Client: The target is an EthD domain-containing protein: MTKTILHVEAQPVSRDPDILAEFDRWYDEVHLPELLAIDGVVAACRYAPAEPGDPYIAHYEIEGTPAEVVARIRKAAAGDMNFSDTLVRDPLPRIQVYEIVAEQQAAPNV

The starting minibinder is: SNPELRAGVAQRLADLRAELEAVAAVADPGNRKTIRKKIFGLSFVEEENRDAAEVDRETYDFVDDHERRANRVIRRARQ

Here is the predicted structure of the unmutated complex.
């Protein structure tokens, strides 16, 4: 079974501490639960940039046909999802589909 | 056949976007915010129409539902 990941670049309108605090709160407490409730979205993680110029990223693990899951996500986003004013809305958050083609782990210390 | 159906839906969405933007330009701040939310939602409908393998009844239902909701917001903003 091939693992499918949705790569999403959704950005806060600024990186001022108050804005980031609300962006993170909304994303973690409202947005991720709404996405995980969609059929075929089975796991989520978010990445904050280590460098100021790099984007915020979310990854969602997908089960099922990726195009069908993306369609369900888009329909929810156009409908009843709750979006924070701290989210950049233009440009639209970019959504890209990726397949995991290789996974390896470092050898254990022995 | 899919290119022609997709183009027809795209035109409906473009017309709705143009109307939403025109109303937003003259709306009160509260109505403008609500209209901007509908414009944001419309962008996802446009992406789905562009990316869907087939333009089918579910696509038309999705577009119709968004149009109906957007038209209510437009009517309220014009009152």
């Amino acid at each position: 079974m091939t693992k499918t990941i949705l790569h999403v670049e959704a950005q806060p309108v600024s990186r001022d501490p108050d804005i980031l605090a609300e962006f993170d709160r909304w994303y973690d407490e409202v947005h991720l639960p709404e996405l995980l409730a969609i059929d075929g979205v089975v796991a989520a993680c978010r990445y904050a940039p280590a460098e100021p110029g790099d984007p915020y990223i979310a990854h969602y693990e997908i089960e099922g046909t990726p195009a069908e899951v993306v369609a369900r996500i888009r329909k929810a986003a156009a409908g009843d999802m709750n979006f924070s004013d701290t989210l950049v809305r233009d440009p639209l958050p970019r959504i890209q589909v990726y397949e995991i083609v290789a996974e390896q782990q470092a050898a254990p210390n022995v | 056949s899919n290119p022609e159906l997709r183009a027809g839906v795209a035109q409906r969405l473009a017309d709705l976007r143009a109307e939403l933007e025109a109303v937003a330009a003259v709306a009160d701040p509260g109505n403008r915010k609500t209209i901007r939310k509908k414009i944001f939602g419309l962008s996802f409908v446009e992406e789905e129409n562009r990316d869907a393998a087939e333009v089918d009844r579910e696509t038309y239902d999705f577009v119709d539902d968004h149009e109906r909701r957007a038209n209510r917001v437009i009517r309220r903003a014009r009152q």

Consultant: All structures and effects on binding discussed here are computed predictions, not measurements.

Client: The first round is F40T+E47K, in the binder's second helix. F40 rests against target F83, R89, L92 and P93, while E47 touches target L92 and forms a salt bridge with target R74. What happens?

Consultant: Predicted affinity is much lower, and no reliable bound arrangement emerges. Threonine probably covers too little of the ring's site, and lysine brings a positive charge toward an arginine. Either could be responsible.

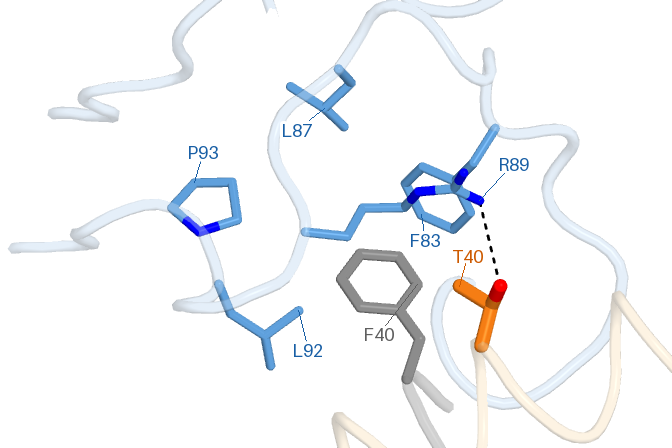
Binder F40T near target F83, R89, L92 and P93, with the old side chain gray, the new one orange and target residues blue. In every panel, a dashed line is a polar contact in that particular model; the description keeps to bonds found in a majority of the models.

Client: What about N49H+V73A, in the second and third helices? Neither original residue keeps steady contact with the target.

Consultant: This pair also has far lower predicted affinity, with no dependable placement on the target. The contacts don't explain it, though an effect on the binder's own fold is possible.

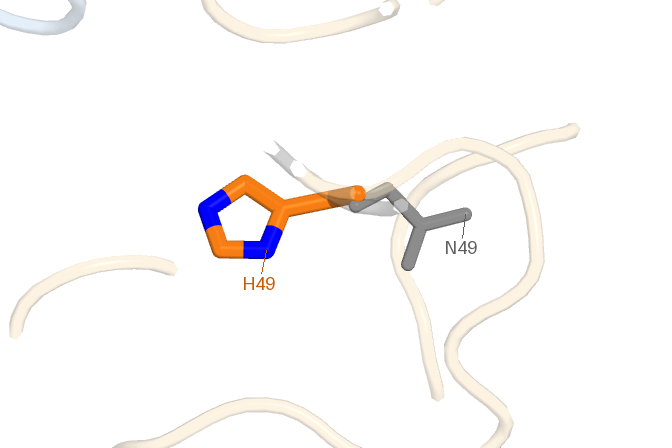
Binder N49H, with no target residue near enough to be drawn.

Client: Next is S43G, in the second helix, where the serine sits against target L92.

Consultant: Predicted affinity is much higher, and this becomes the current lead. Glycine only grazes target L92, so the gain may come from removing an obstacle: a polar hydroxyl beside a leucine could keep neighboring side chains from settling.

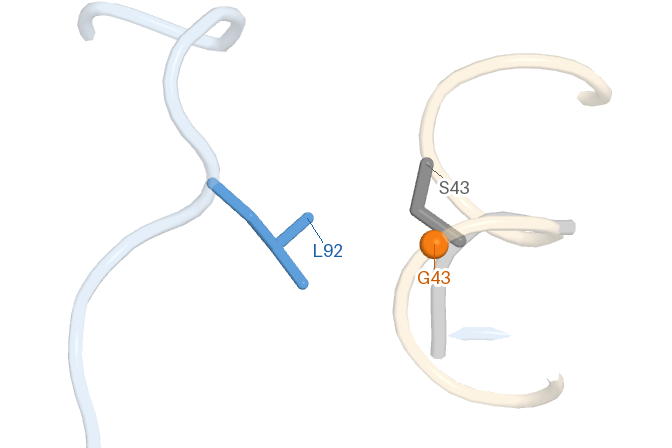
Binder S43G beside target L92.

Client: With G43 carried forward, how does E47I fare? The glutamate touches target L92 and pairs with target R74.

Consultant: It gives much lower predicted affinity than the current lead, and the complex becomes uncertain. Isoleucine might suit a neighboring leucine, but it cannot replace the salt bridge, which is the likely loss.

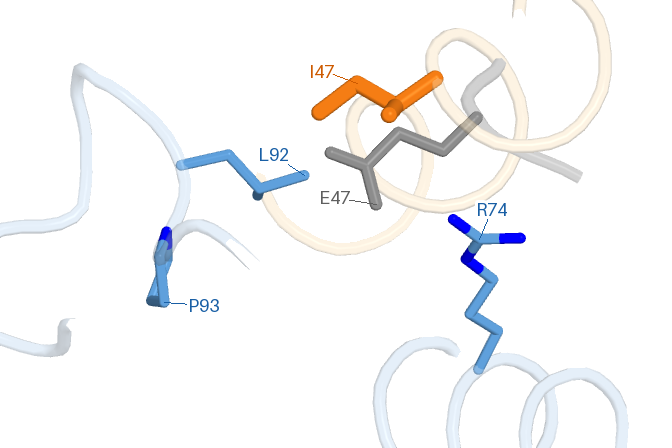
Binder E47I, overlaid on the current lead's pose, near target R74, L92 and P93.

Client: And F44K? This second-helix phenylalanine lies against target R74, A77 and L92.

Consultant: Predicted affinity falls steeply, leaving no credible docking. Lysine presumably gives up the ring's broad nonpolar surface while adding a like charge beside target R74.

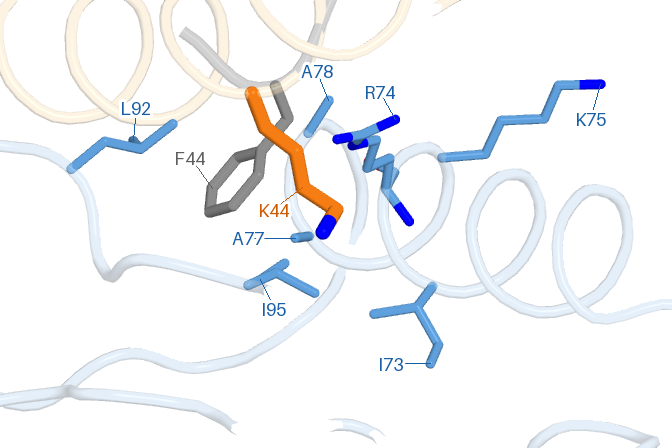
Binder F44K, overlaid on the current lead's pose, with nearby target residues including R74, A77 and L92.

Client: The next round is E48S+F62D. Binder E48 touches target A71 and bridges to target R74. F62, on the binder's third helix, covers target R74, K75 and A78.

Consultant: Predicted affinity is lower. Binder S48 scarcely reaches target R74, while binder D62 and E58 both form salt bridges with target K75, and binder H66 settles against target A78. These new contacts may partly offset the missing ring and glutamate, but the two substitutions can't be separated here.

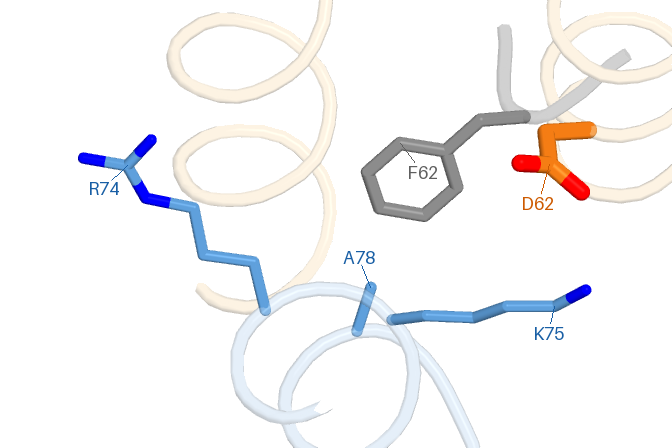
Binder F62D near target R74, K75 and A78.

Client: What does G43P do, where the glycine just brushes target L92?

Consultant: It makes predicted affinity far lower, with no trustworthy bound structure. Proline lacks the backbone hydrogen-bond donor a helix needs, and it adds bulk where even serine seems unwelcome. Both could matter.

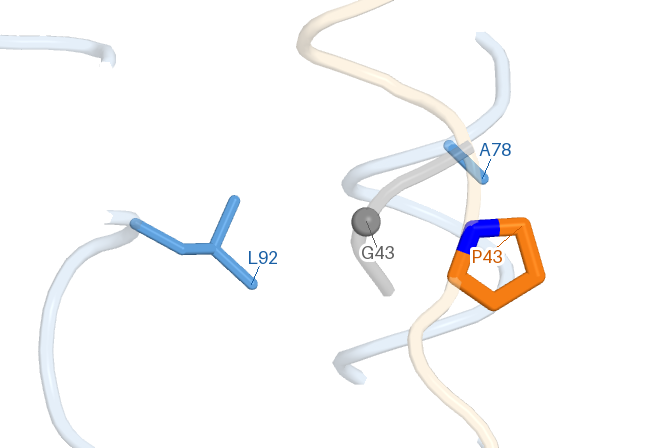
Binder G43P, overlaid on the current lead's pose, near target A78 and L92.

Client: How about F44S, replacing the ring that meets target R74, A77 and L92?

Consultant: Again predicted affinity is much lower, and the binder's placement is unresolved. Since neutral serine and charged lysine both fare poorly, losing the ring is the simplest shared explanation.

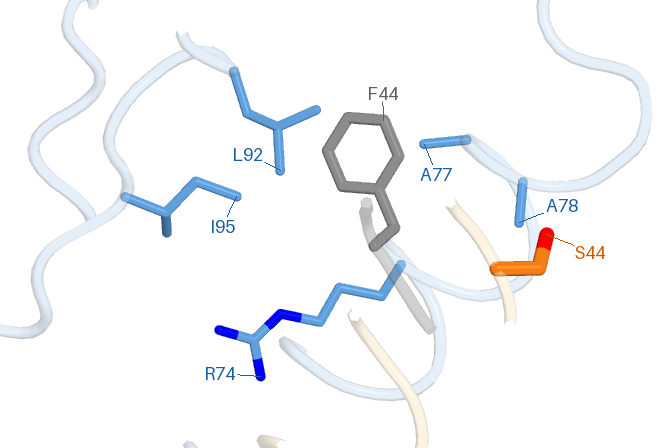
Binder F44S, overlaid on the current lead's pose, near target R74, A77, A78 and L92.

Client: Then comes F40S+D51E. F40 occupies the patch of target F83, R89, L92 and P93, and D51, further along the binder's second helix, pairs with target R74.

Consultant: The result is a large drop in predicted affinity, without a well-defined complex. Serine likely leaves the patch uncovered. Glutamate keeps the charge, but its extra length could also contribute.

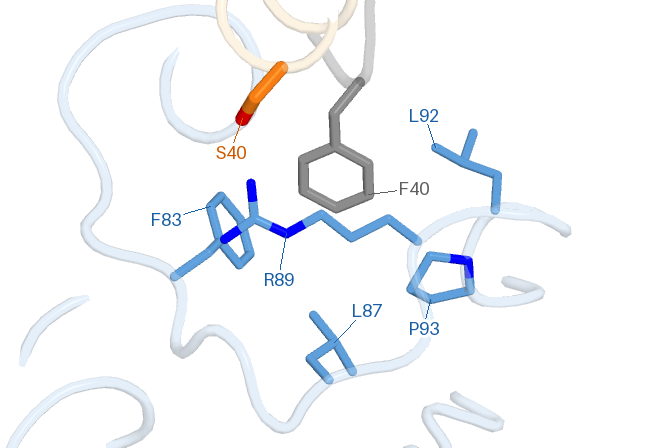
Binder F40S, overlaid on the current lead's pose, near target F83, R89, L92 and P93.

Client: What about F62G alone, at the ring lying over target R74, K75 and A78?

Consultant: Predicted affinity is far lower. Glycine makes no lasting target contact. Binder R50 also loses its proximity to the like-charged target R74, but any relief seems too small to help. Lost packing is the probable cost, perhaps along with a less stable third helix.

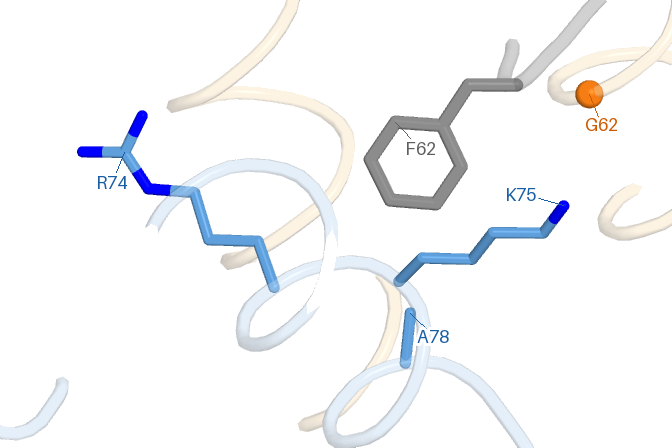
Binder F62G near target R74, K75 and A78.

Client: Next is K37Y+F62Y. K37, in the binder's second helix, lightly touches target R89, and binder F62 contacts target R74, K75 and A78.

Consultant: Together they lower predicted affinity sharply, and no convincing pose remains. Position 62 stays aromatic, so its added hydroxyl may fit poorly, or the new ring at 37 may interfere. This round can't tell which.

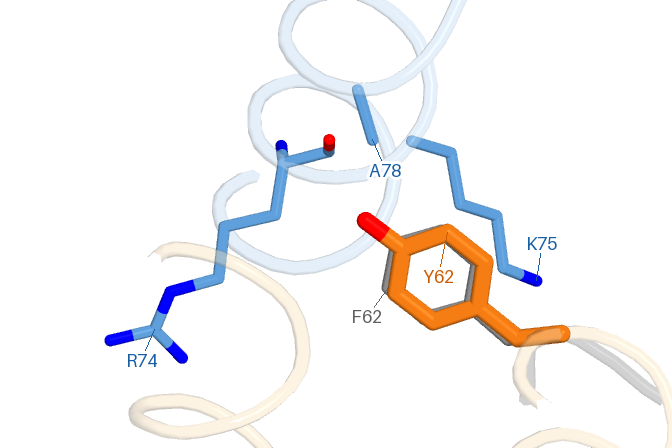
Binder F62Y, overlaid on the current lead's pose, near target R74, K75 and A78.

Client: And E47V+D51H? Both acids form salt bridges with target R74, and E47 also touches target L92.

Consultant: Predicted affinity comes out much lower. The valine still leans on target R74 and the histidine skims it, but both salt bridges are gone. Binder E48 and F62 stop packing against that arginine too, and binder R50 is no longer near it. The acids may hold it in place for their neighbors.

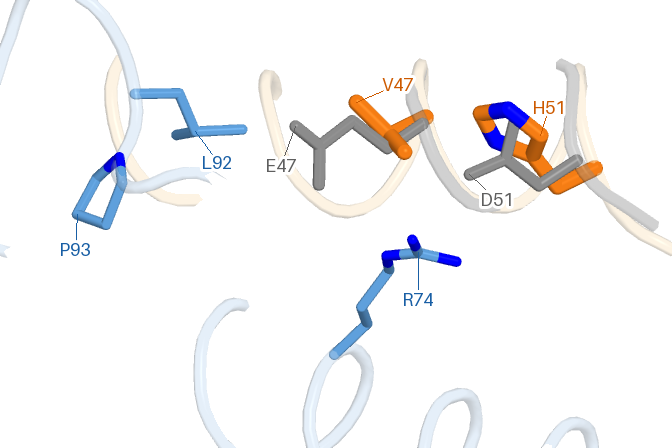
Binder E47V+D51H near target R74, L92 and P93.

Client: What happens with E47W, at the same glutamate beside target R74 and L92?

Consultant: Predicted affinity is far lower, with no settled binding mode. Tryptophan can stack against arginine, but neither it nor isoleucine stands in for glutamate here, suggesting that the negative charge matters.

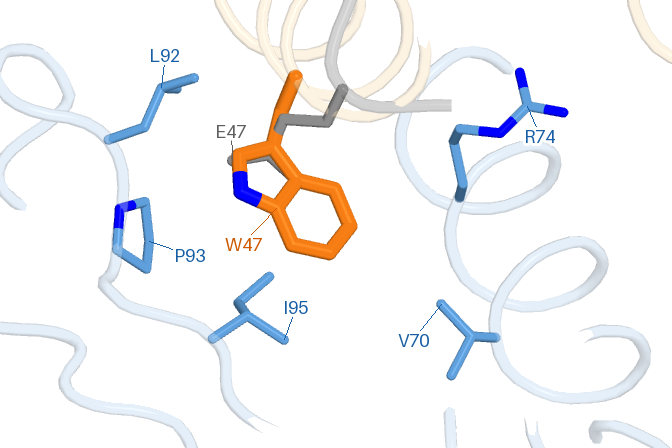
Binder E47W near target V70, R74, L92, P93 and I95.

Client: How does E48L fare? This glutamate touches target A71 and also has a salt bridge to target R74.

Consultant: Predicted affinity is essentially unchanged, so the current lead stays. Leucine lies against target A71 and K75. Binder E58 gains a salt bridge with target K75, while binder F62 loses its packing on target R74. The new contacts plausibly balance the losses, and the charge at 48 appears dispensable.

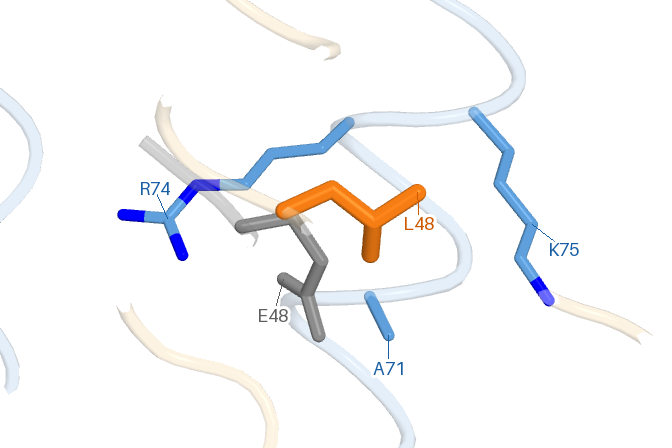
Binder E48L near target A71, R74 and K75.

Client: Next is K33R+H66F. In the binder's second helix, K33 has only a glancing contact with target D85, as does its third-helix H66 with target A78.

Consultant: Predicted affinity stays about level, and neither substitution is kept. The arginine forms a salt bridge with target D85, and the phenylalanine rests on target A78. Binder E58 again pairs with target K75 as binder F62 comes off target R74. Added contacts need not add up to a predicted gain.

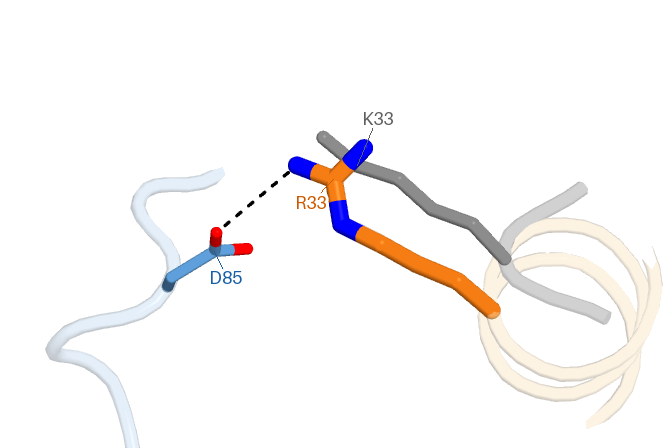
Binder K33R beside target D85.

Client: What about R50E+F62D? Binder R50, in the second helix, sits near the like-charged target R74, and binder F62 spans target R74, K75 and A78.

Consultant: This has much lower predicted affinity, and the binder can't be placed reliably. Reversing the charge at 50 looks attractive on paper, but losing the ring may outweigh it, or R50 may help balance the binder's own nearby acids.

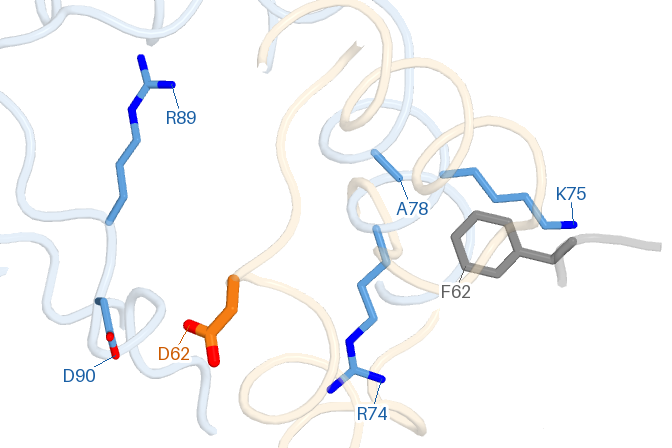
Binder F62D, overlaid on the current lead's pose, with target R74, K75, A78, R89 and D90.

Client: And F40V by itself, where the ring contacts target F83, R89, L92 and P93?

Consultant: Predicted affinity drops a long way. Of those partners, valine keeps only target R89. Binder F44 now reaches target F83 and binder R50 is no longer close to target R74, hinting at a shifted interface. A small nonpolar side chain apparently can't span this patch.

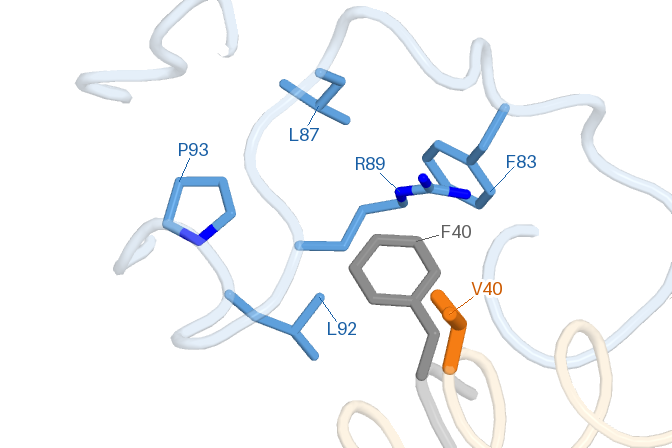
Binder F40V near target F83, R89, L92 and P93.

Client: How about R36E+E48H, both in the second helix? Binder R36 has no steady target partner, while binder E48 touches target A71 and pairs with target R74.

Consultant: Predicted affinity is higher, making this the current lead. The new glutamate has no steady contact either, and the histidine only brushes target A71 and R74. Elsewhere, binder F44 adds target A78, and binder E58 lies against target K75 and forms a salt bridge with it. The binder may seat better, or shedding a positive charge at 36 may suit this basic surface, but neither substitution can be credited alone.

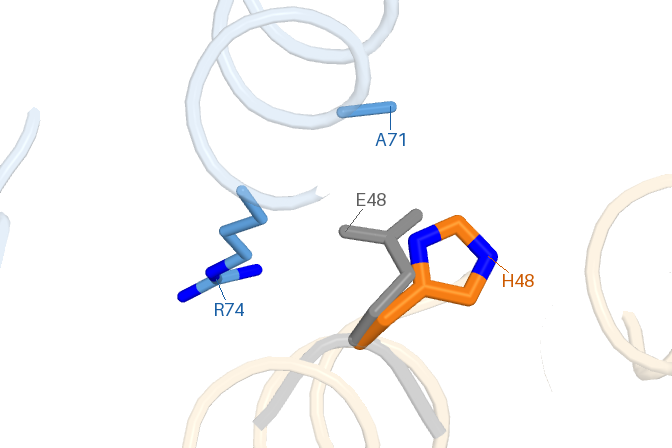
Binder E48H near target A71 and R74.

Client: Which design is best overall?

Consultant: The one carrying R36E+S43G+E48H, which has a confidently modelled interface and much higher predicted affinity than the start: SNPELRAGVAQRLADLRAELEAVAAVADPGNRKTIEKKIFGLGFVEEHNRDAAEVDRETYDFVDDHERRANRVIRRARQ

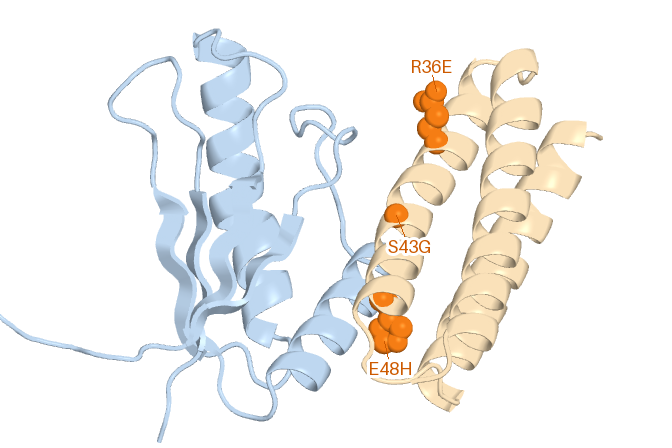
The whole final complex, with the target pale blue, the binder pale orange and the side chains that differ from the start as orange spheres.

Client: So what does this target want from a binder?

Consultant: The predictions favor phenylalanine at three binder positions: F40 on the loop patch of target F83, R89, L92 and P93; F44 against target R74, A77, A78 and L92; and F62 over target R74, K75 and A78. They also favor glycine at binder position 43, next to target L92.

Around those rings, they favor complementary charges, above all binder E47 against target R74. Binder D51 pairs with the same arginine, binder E58 with target K75, and binder K33 with target D85, though no round isolates their contributions. Binder position 48 is more permissive, accepting leucine or, alongside R36E, histidine.

They argue against shrinking the rings, replacing E47 with a nonpolar side chain or putting proline at 43. Even residues without steady target contact call for care, since changing binder N49 and V73 together sharply lowers predicted affinity.